# Designing an antibody Fv against a CopY family regulator

The target is a bacterial transcriptional regulator of the CopY family.

Target sequence: MGRKRKTGQLTPLELEIMKVLWDTGPATVQTVQERLAGEPRLAYTTVQTMLNVLHRKGKVKRALKSRAYEYEPVLSREKATSAAVRDILNRLFGGSAESLVMSLVESRHLTREKLARLSRLVETSQAPREPGKDEPGKGREASHGND

Starting antibody Fv: VH: QVQLVQSGAEVKKPGSSVKVSCKASGYTLTEYAMHWVRQAPGQGLEWIGYIYLLEDRLEYNQKFKDKATITADESTNTAYMELSSLRSEDTAVYYCARQDLALVYWGQGTLVTVSS VL: DIQMTQSPSTLSASVGDRVTITCSASSSIHIIHWYQQKPGKAPKLLIYTTDDLASGVPARFSGSGSGTEFTLTISSLQPDDFATYYCHQSYTMPDTFGQGTKVEVK

This is the structural model for those sequences.
């Protein structure tokens, strides 16, 4: 966790907290604490500290509601995910998506069957939409970032 | 400017009680958690607990649950810690400390000496 | 309870030296805080959340680490840096501090 990560990227703990907020929407420190997995259990005051760090970094916003601050994400899941993947590509794979995919295949995180299935999903996603097909959206729910 | 001013040194006999005050200025006490930490002479720091009035939270280190009572008075902007059944090993400097991201603002400390 | 063990307990150093203090946790945690304390004074926050400098703290101080091993580094010791240093975990209750590292004049 270098200084470069602190200015532009989420630390592992920051990411876990953002993942909770992306799932819940606006949440109190207590709600975030209850949703975080792990042993030992993260103390209330540390969850509060991390939410306030994220607030200082502009990744969340907060408002006082009744007797507790509620925090909600400003940084979208899509933007954070894109940034994280780009960082890994650049640092470990020379910017090559092919090298990353091959690494996943070689480590057996991506099987031939899964790769074939993903290829078909990409083709279907790019197919022109035909009139008269009342398909529900592809099921992706875009949490559109404020950017 | 944030300041935490604690009450003066106390000399107490074993078995008695003491109440240490921590008056906050430059902010409203309810807005931040107030911690208590002690330091025996020549020793390290030991966390006692905190009070956070905004969300009605009060937490103790289990070691001090039957020793310390943490309270606050919003009208005087003052936090308190009372120590009961004092023993010689309770001789220490007691600090209040306000949490921001960590313990950023500290009182000057209150020496409590327990001697027979 | 998580025990925090600092190494060394005492360190003799000269102005200009690079000083490294280690803090080990008895179980895995993600973050710690570091404080400086001079005799007769309250602790002063130096670093929070492992590697963030507190306001007004000189850039010669830095922190790093994860899991069970954390370090505080002073890149070039100054006369004002002779003091005792404490690590502090608030990751899980109860909060615990290391036993302290005294940095003294060689």
């Amino acid at each position: 966790m270098g200084r470069k990560r602190k200015t532009g990227q989420l630390t592992p703990l920051e990411l876990e907290i953002m993942k909770v907020l992306w799932d819940t929407g606006p949440a109190t420190v207590q709600t975030v604490q209850e949703r975080l997995a792990g042993e030992p259990r993260l103390a209330y005051t540390t969850v509060q500290t991390m939410l306030n760090v994220l607030h200082r970094k502009g990744k969340v916003k907060r408002a006082l509601k009744s007797r507790a601050y509620e925090y909600e994400p400003v940084l979208s899941r899509e933007k954070a995910t894109s940034a994280a993947v780009r960082d890994i590509l650049n640092r470990l794979f020379g910017g090559s998506a092919e090298s990353l995919v091959m690494s996943l295949v070689e480590s057996r995180h991506l099987t031939r069957e899964k790769l074939a299935r993903l290829s078909r999903l990409v083709e279907t996603s790019q197919a022109p939409r035909e009139p008269g097909k009342d398909e529900p959206g592809k099921g992706r729910e875009a949490s559109h970032g404020n950017d | 400017q944030v300041q935490l001013v604690q009450s003066g040194a106390e000399v107490k006999k074993p078995g008695s009680s003491v109440k240490v005050s921590c008056k906050a200025s430059g902010y409203t006490l309810t807005e931040y958690a107030m911690h208590w930490v002690r330091q025996a002479p020549g020793q390290g720091l030991e966390w006692i607990g905190y009070i956070y009035l905004l969300e009605d939270r009060l937490e103790y280190n289990q070691k001090f649950k039957d020793k310390a009572t943490i309270t606050a008075d919003e009208s005087t902007n003052t936090a308190y810690m009372e120590l009961s059944s004092l023993r010689s090993e309770d001789t220490a400097v007691y600090y209040c400390a306000r949490q921001d991201l960590a313990l950023v603002y500290w009182g000057q400390g209150t020496l409590v000496t327990v001697s027979s | 309870d998580i025990q925090m063990t600092q190494s060394p307990s005492t360190l003799s150093a000269s102005v200009g030296d690079r000083v490294t203090i280690t803090c080990s946790a008895s179980s895995s945690i993600h973050i710690i805080h570091w404080y400086q304390q001079k005799p007769g004074k309250a602790p002063k926050l130096l670093i929070y959340t492992t590697d963030d400098l507190a306001s007004g703290v000189p850039a010669r101080f830095s922190g790093s680490g994860s899991g069970t091993e954390f370090t505080l580094t002073i890149s070039s010791l100054q006369p004002d840096d002779f003091a005792t240093y404490y690590c502090h975990q608030s990751y899980t209750m109860p909060d615990t501090f290391g036993q302290g590292t005294k940095v003294e004049v060689k």

The site centers on the target helix that runs from Y44 to R56. Around it lie L13, the loop from P40 to A43, and a strand-and-loop segment from L64 to Y69. Binder residues are labelled heavy or light, and numbering is sequential along each chain rather than by an antibody scheme. All structures and binding effects here are computed, not measured.

## 1. Heavy Y50D

Heavy Y50, in CDR-H2, rests against target T45. Substituting aspartate probably leaves the binder holding the target far less tightly. The complex cannot be modelled reliably, so the new contacts are unknown. A short, charged side chain is likely a poor replacement for a ring covering T45.

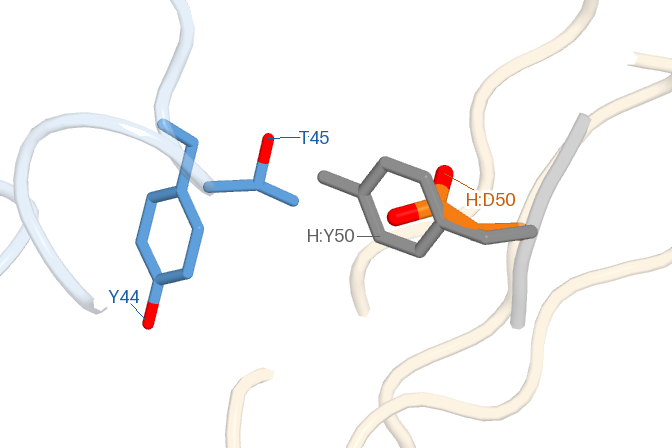
Heavy Y50D near target Y44 and T45, with the old side chain in gray, the new one in orange and target residues in blue. The close-ups each come from a single predicted structure, whose polar contacts are dashed; a bond that most other predictions lack is treated as absent in the text.

## 2. Heavy L101F

Heavy L101, in CDR-H3, lies against target T49, N52, V53 and R56, and its backbone hydrogen-bonds to T49. The predicted effect of phenylalanine is favorable, and this design becomes the running best. The same contacts persist, and heavy Q99 gains a hydrogen bond to target Q48. The larger ring plausibly covers this face of the helix more fully.

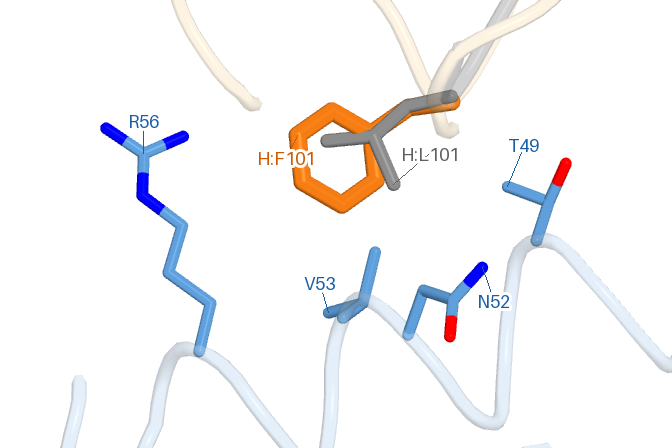
Heavy L101F with target T49, N52, V53 and R56.

## 3. Heavy L54F

Heavy L54, in CDR-H2, nestles against target L64, R67 and Y69. Phenylalanine here weakens predicted binding and is dropped. The ring keeps L64 and R67 but trades Y69 for A68. At target R56, light D52 gains a salt bridge while heavy F101 loses contact. Branched leucine seems to fit this spot better than a flat ring.

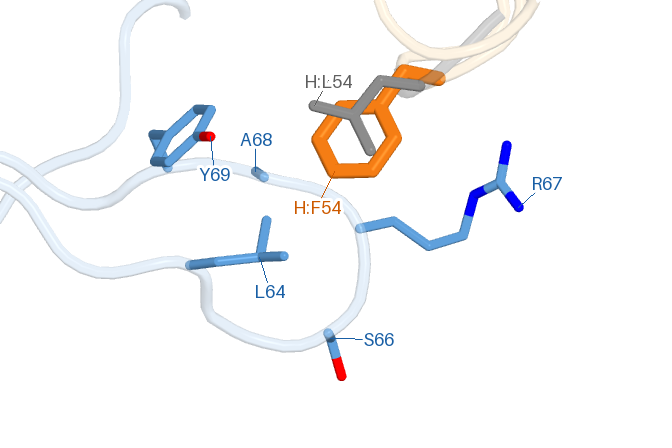
Heavy L54F with target L64, R67, A68 and Y69.

## 4. Heavy F101A, light H30G and light A54E

Heavy F101 covers the central helix, light H30 touches target L13, and light A54 has no lasting contact. Together, these substitutions probably loosen binding, so the running best stands. Heavy A101 keeps only the backbone hydrogen bond to T49, light G30 gives up L13, and light E54 just grazes R56. Lost packing is the likely cost, though no single substitution can be blamed.

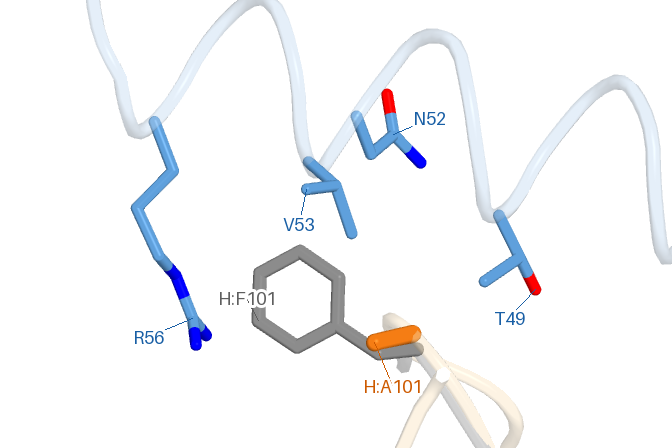
Heavy F101A with target T49, N52, V53 and R56.

## 5. Heavy Y50Q, L54A and R57M

In CDR-H2, heavy Y50 contacts target T45, heavy L54 contacts L64, R67 and Y69, and heavy R57 leans on Y44. The computed effect is strongly unfavorable, and the set is discarded. Heavy M57 still meets Y44, but heavy Q50 hardly reaches T45 and heavy A54 loses L64 and Y69. Heavy Y52 also loses its hydrogen bond to target Q48. New hydrogen bonds elsewhere apparently cannot make up for the thinner packing.

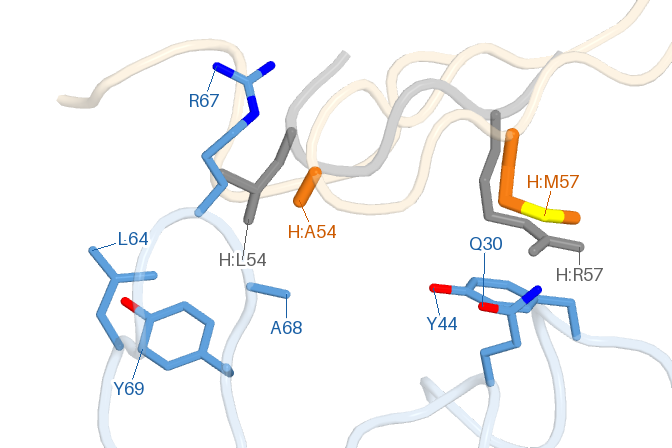
Heavy L54A and R57M with target Y44, L64, R67 and Y69.

## 6. Heavy Y50R, light D52E and light Y91L

Heavy Y50 sits on target T45, while light D52 has no regular partner. Light Y91, in CDR-L3, touches target P40 and L42 and forms a backbone hydrogen bond with A43. The combination greatly weakens predicted binding and is not kept. No dependable model of the complex emerges. Losing heavy Y50 may be enough, given trial 1, but the other substitutions could contribute.

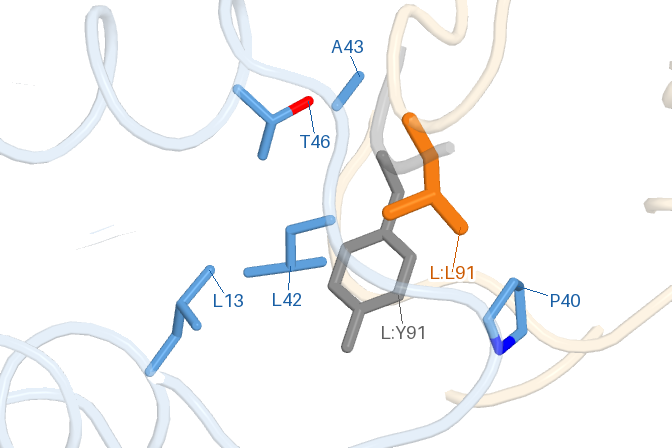
Light Y91L with target P40, L42, A43 and T46.

## 7. Heavy A33V, light I31L and light T92V

Heavy A33 makes no lasting contact, and light I31 touches target L13. Light T92 meets target P40 and hydrogen-bonds to the backbone of R41. These substitutions probably tighten binding, and all three join heavy F101 in the running best. Heavy V33 brushes T45 and Q48, and light L31 shifts to M50. Light V92 keeps P40 without the hydrogen bond, while light Y91 loses P40. A better nonpolar fit may explain the gain, but the individual contributions are unresolved.

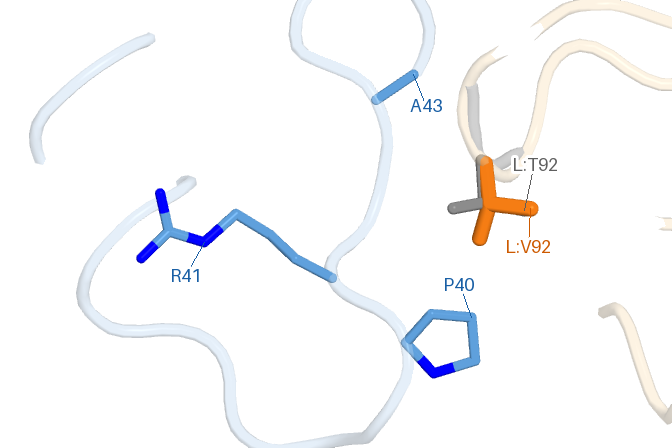
Light T92V with target P40, R41 and A43.

## 8. Light Y91F

Light Y91 now contacts target L42 and pairs backbones with A43. Phenylalanine has essentially no predicted effect, so tyrosine stays. Both interactions survive, joined by a backbone hydrogen bond to target T46. The tyrosine hydroxyl appears dispensable.

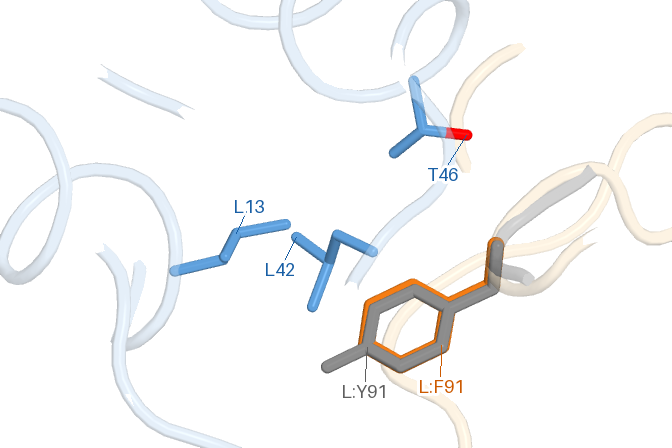
Light Y91F with target L13, L42 and T46.

## 9. Light S55G

Light S55, in CDR-L2, has no persistent contact with the target. Glycine leaves modelled binding about as it is and is not adopted. It finds no partner either, which suggests this position lies outside the working interface.

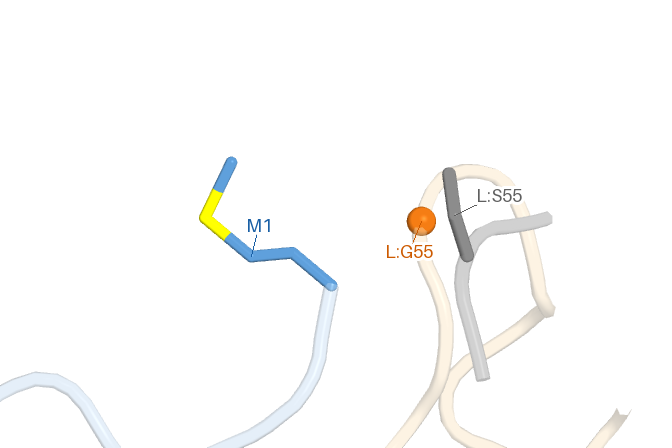
Light S55G with target M1.

## 10. Heavy E55K, light L31F and light V92D

Heavy E55 hydrogen-bonds to target Y44 and touches A68, light L31 meets M50, and light V92 meets P40. Binding probably becomes much weaker with this set, which is rejected. Heavy K55 only skims its neighbors, and light D92 leaves P40. Light F31 spreads over T46, T49 and M50, while heavy F101, light S90 and light Y91 lose hydrogen bonds to target T49, T46 and A43, respectively. The bulkier ring may displace the binder, although either charge change could also matter.

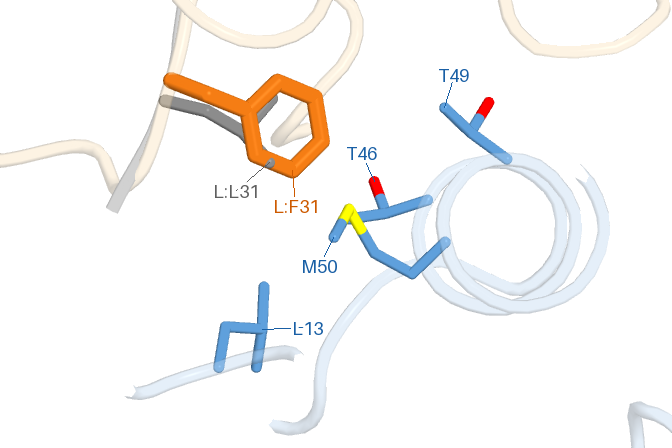
Light L31F with target L13, T46, T49 and M50.

## 11. Heavy M34I, heavy F101A and light A54E

Heavy F101 lies across target T49, N52, V53 and R56, whereas heavy M34 and light A54 stay clear of the target. The prediction is unfavorable, and the running best is unchanged. Heavy I34 makes no contact, light E54 grazes R56, and heavy A101 retains only its backbone hydrogen bond. As in trial 4, losing the ring is the likeliest cause, but both trials also include light A54E.

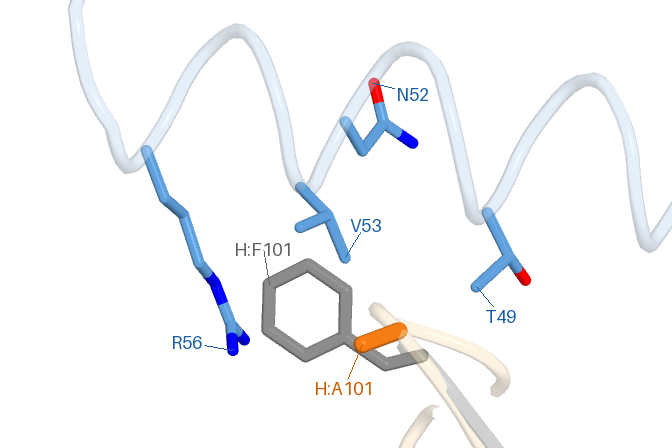
Heavy F101A with target T49, N52, V53 and R56.

## 12. Heavy F101W, light D52I and light Y91Q

Heavy F101 covers the helix, light D52 is in marginal contact with target R56, and light Y91 engages L42 and A43. The set leaves computed binding roughly level and is not carried forward. Heavy W101 keeps N52, V53, R56 and the backbone bond, but no longer packs against T49. Light I52 brushes V53, and light Q91 preserves the old contacts while adding T46. Each position seems tolerant, unless gains and losses cancel.

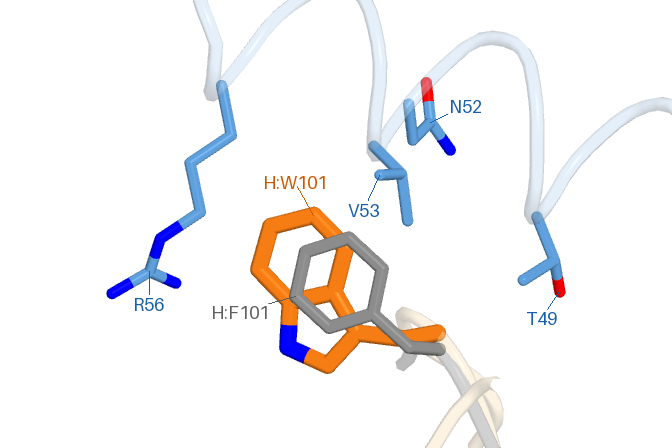
Heavy F101W with target T49, N52, V53 and R56.

## 13. Heavy E55N, light Y48D and light S55T

Heavy E55 engages target Y44 and A68, the framework residue light Y48 hydrogen-bonds to R56, and light S55 has no partner. These substitutions probably reduce affinity and are set aside. Heavy N55 keeps the Y44 bond but loses A68, and light T55 remains uninvolved. Light D48 scarcely reaches R56, so it may be too short to exploit its opposite charge.

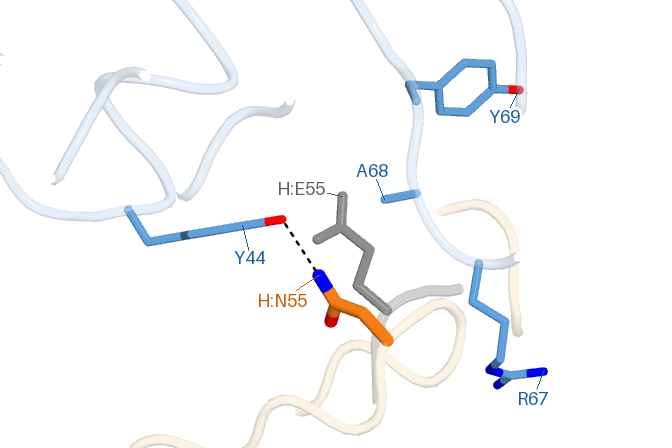
Heavy E55N with target Y44, R67, A68 and Y69.

## 14. Heavy R57N, light Y91F and light V92S

Heavy R57 leans on target Y44, light Y91 engages L42 and A43, and light V92 touches P40. The modelled effect is unfavorable, so none is kept. Heavy N57 nearly loses Y44, while light F91 keeps its contacts and joins light S92 against P40. Since light Y91F was neutral alone, the smaller polar side chains at heavy 57 and light 92 are the likelier causes.

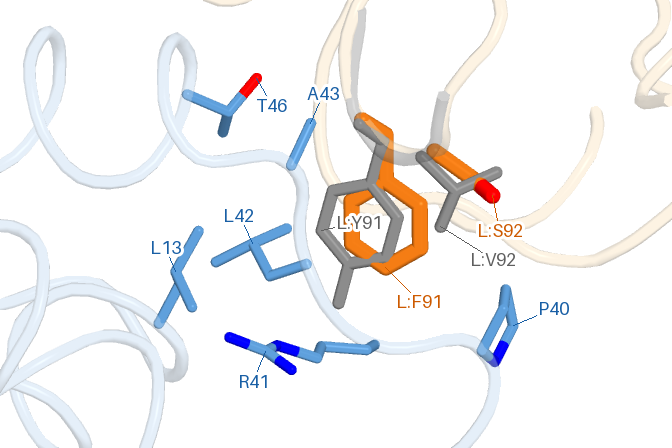
Light Y91F and V92S with target P40, R41, L42 and A43.

## 15. Light L31M, Y48Q and S55V

Light L31 contacts target M50, light Y48 bonds to R56, and light S55 makes no contact. The set weakens predicted binding, leaving the running best in place. Light M31 adds T46, but light S90 loses a hydrogen bond to that residue, as in trial 10. Light Q48 makes only glancing contact with R56, and light V55 touches nothing. Either lost hydrogen bond could account for the decline.

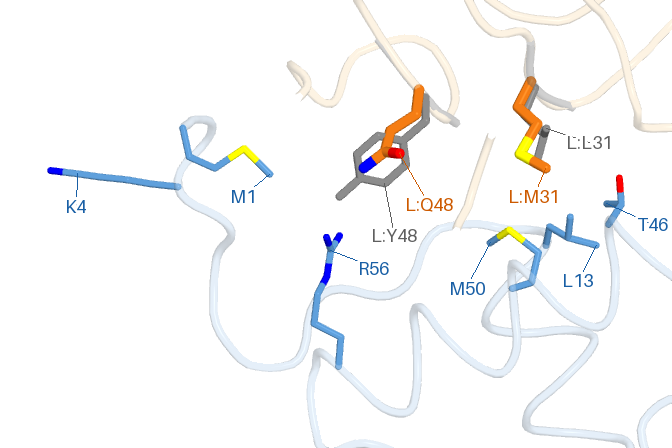
Light L31M and Y48Q with target T46, M50 and R56.

## What the target favors

The best design comes from trial 7 and carries heavy A33V, heavy L101F, light I31L and light T92V. It is predicted to bind far better than the starting Fv, with moderate confidence in the modelled interface.

Final antibody Fv: VH: QVQLVQSGAEVKKPGSSVKVSCKASGYTLTEYVMHWVRQAPGQGLEWIGYIYLLEDRLEYNQKFKDKATITADESTNTAYMELSSLRSEDTAVYYCARQDFALVYWGQGTLVTVSS VL: DIQMTQSPSTLSASVGDRVTITCSASSSIHLIHWYQQKPGKAPKLLIYTTDDLASGVPARFSGSGSGTEFTLTISSLQPDDFATYYCHQSYVMPDTFGQGTKVEVK

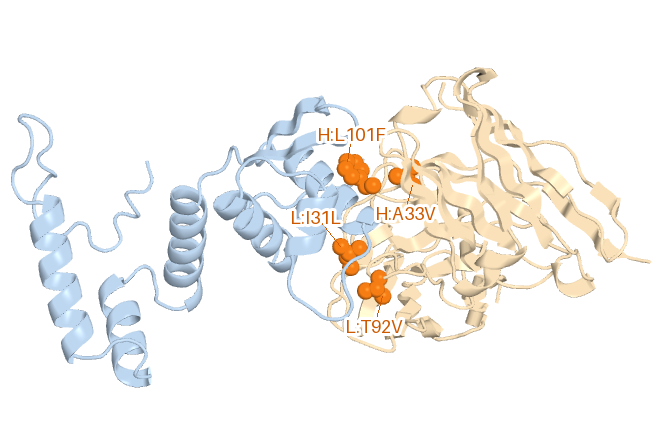
The final complex, with the target in pale blue, the binder in pale orange and side chains that differ from the start as orange spheres.

The predictions favor close packing along the central helix and beside it. Single substitutions give the clearest evidence, supporting phenylalanine at heavy 101 over target T49 to R56, tyrosine at heavy 50 on T45, and leucine at heavy 54 against L64, R67 and Y69. Combined substitutions more tentatively support valine at heavy 33, leucine at light 31 against M50, and valine at light 92 against P40.

The favored designs also keep hydrogen bonds from heavy E55 to target Y44, heavy Y52 and Q99 to Q48, light S90 to T46, and light Y48 to R56, along with a long side chain at heavy 57. Light 91 tolerates phenylalanine with its backbone bond to A43 intact, and light 55 seems to matter little.

The predictions argue against charged or polar replacements for heavy Y50 and against a ring at heavy 54. With less certainty, they also disfavor shrinking heavy 101, shortening light 48, or crowding target T46 from light 31.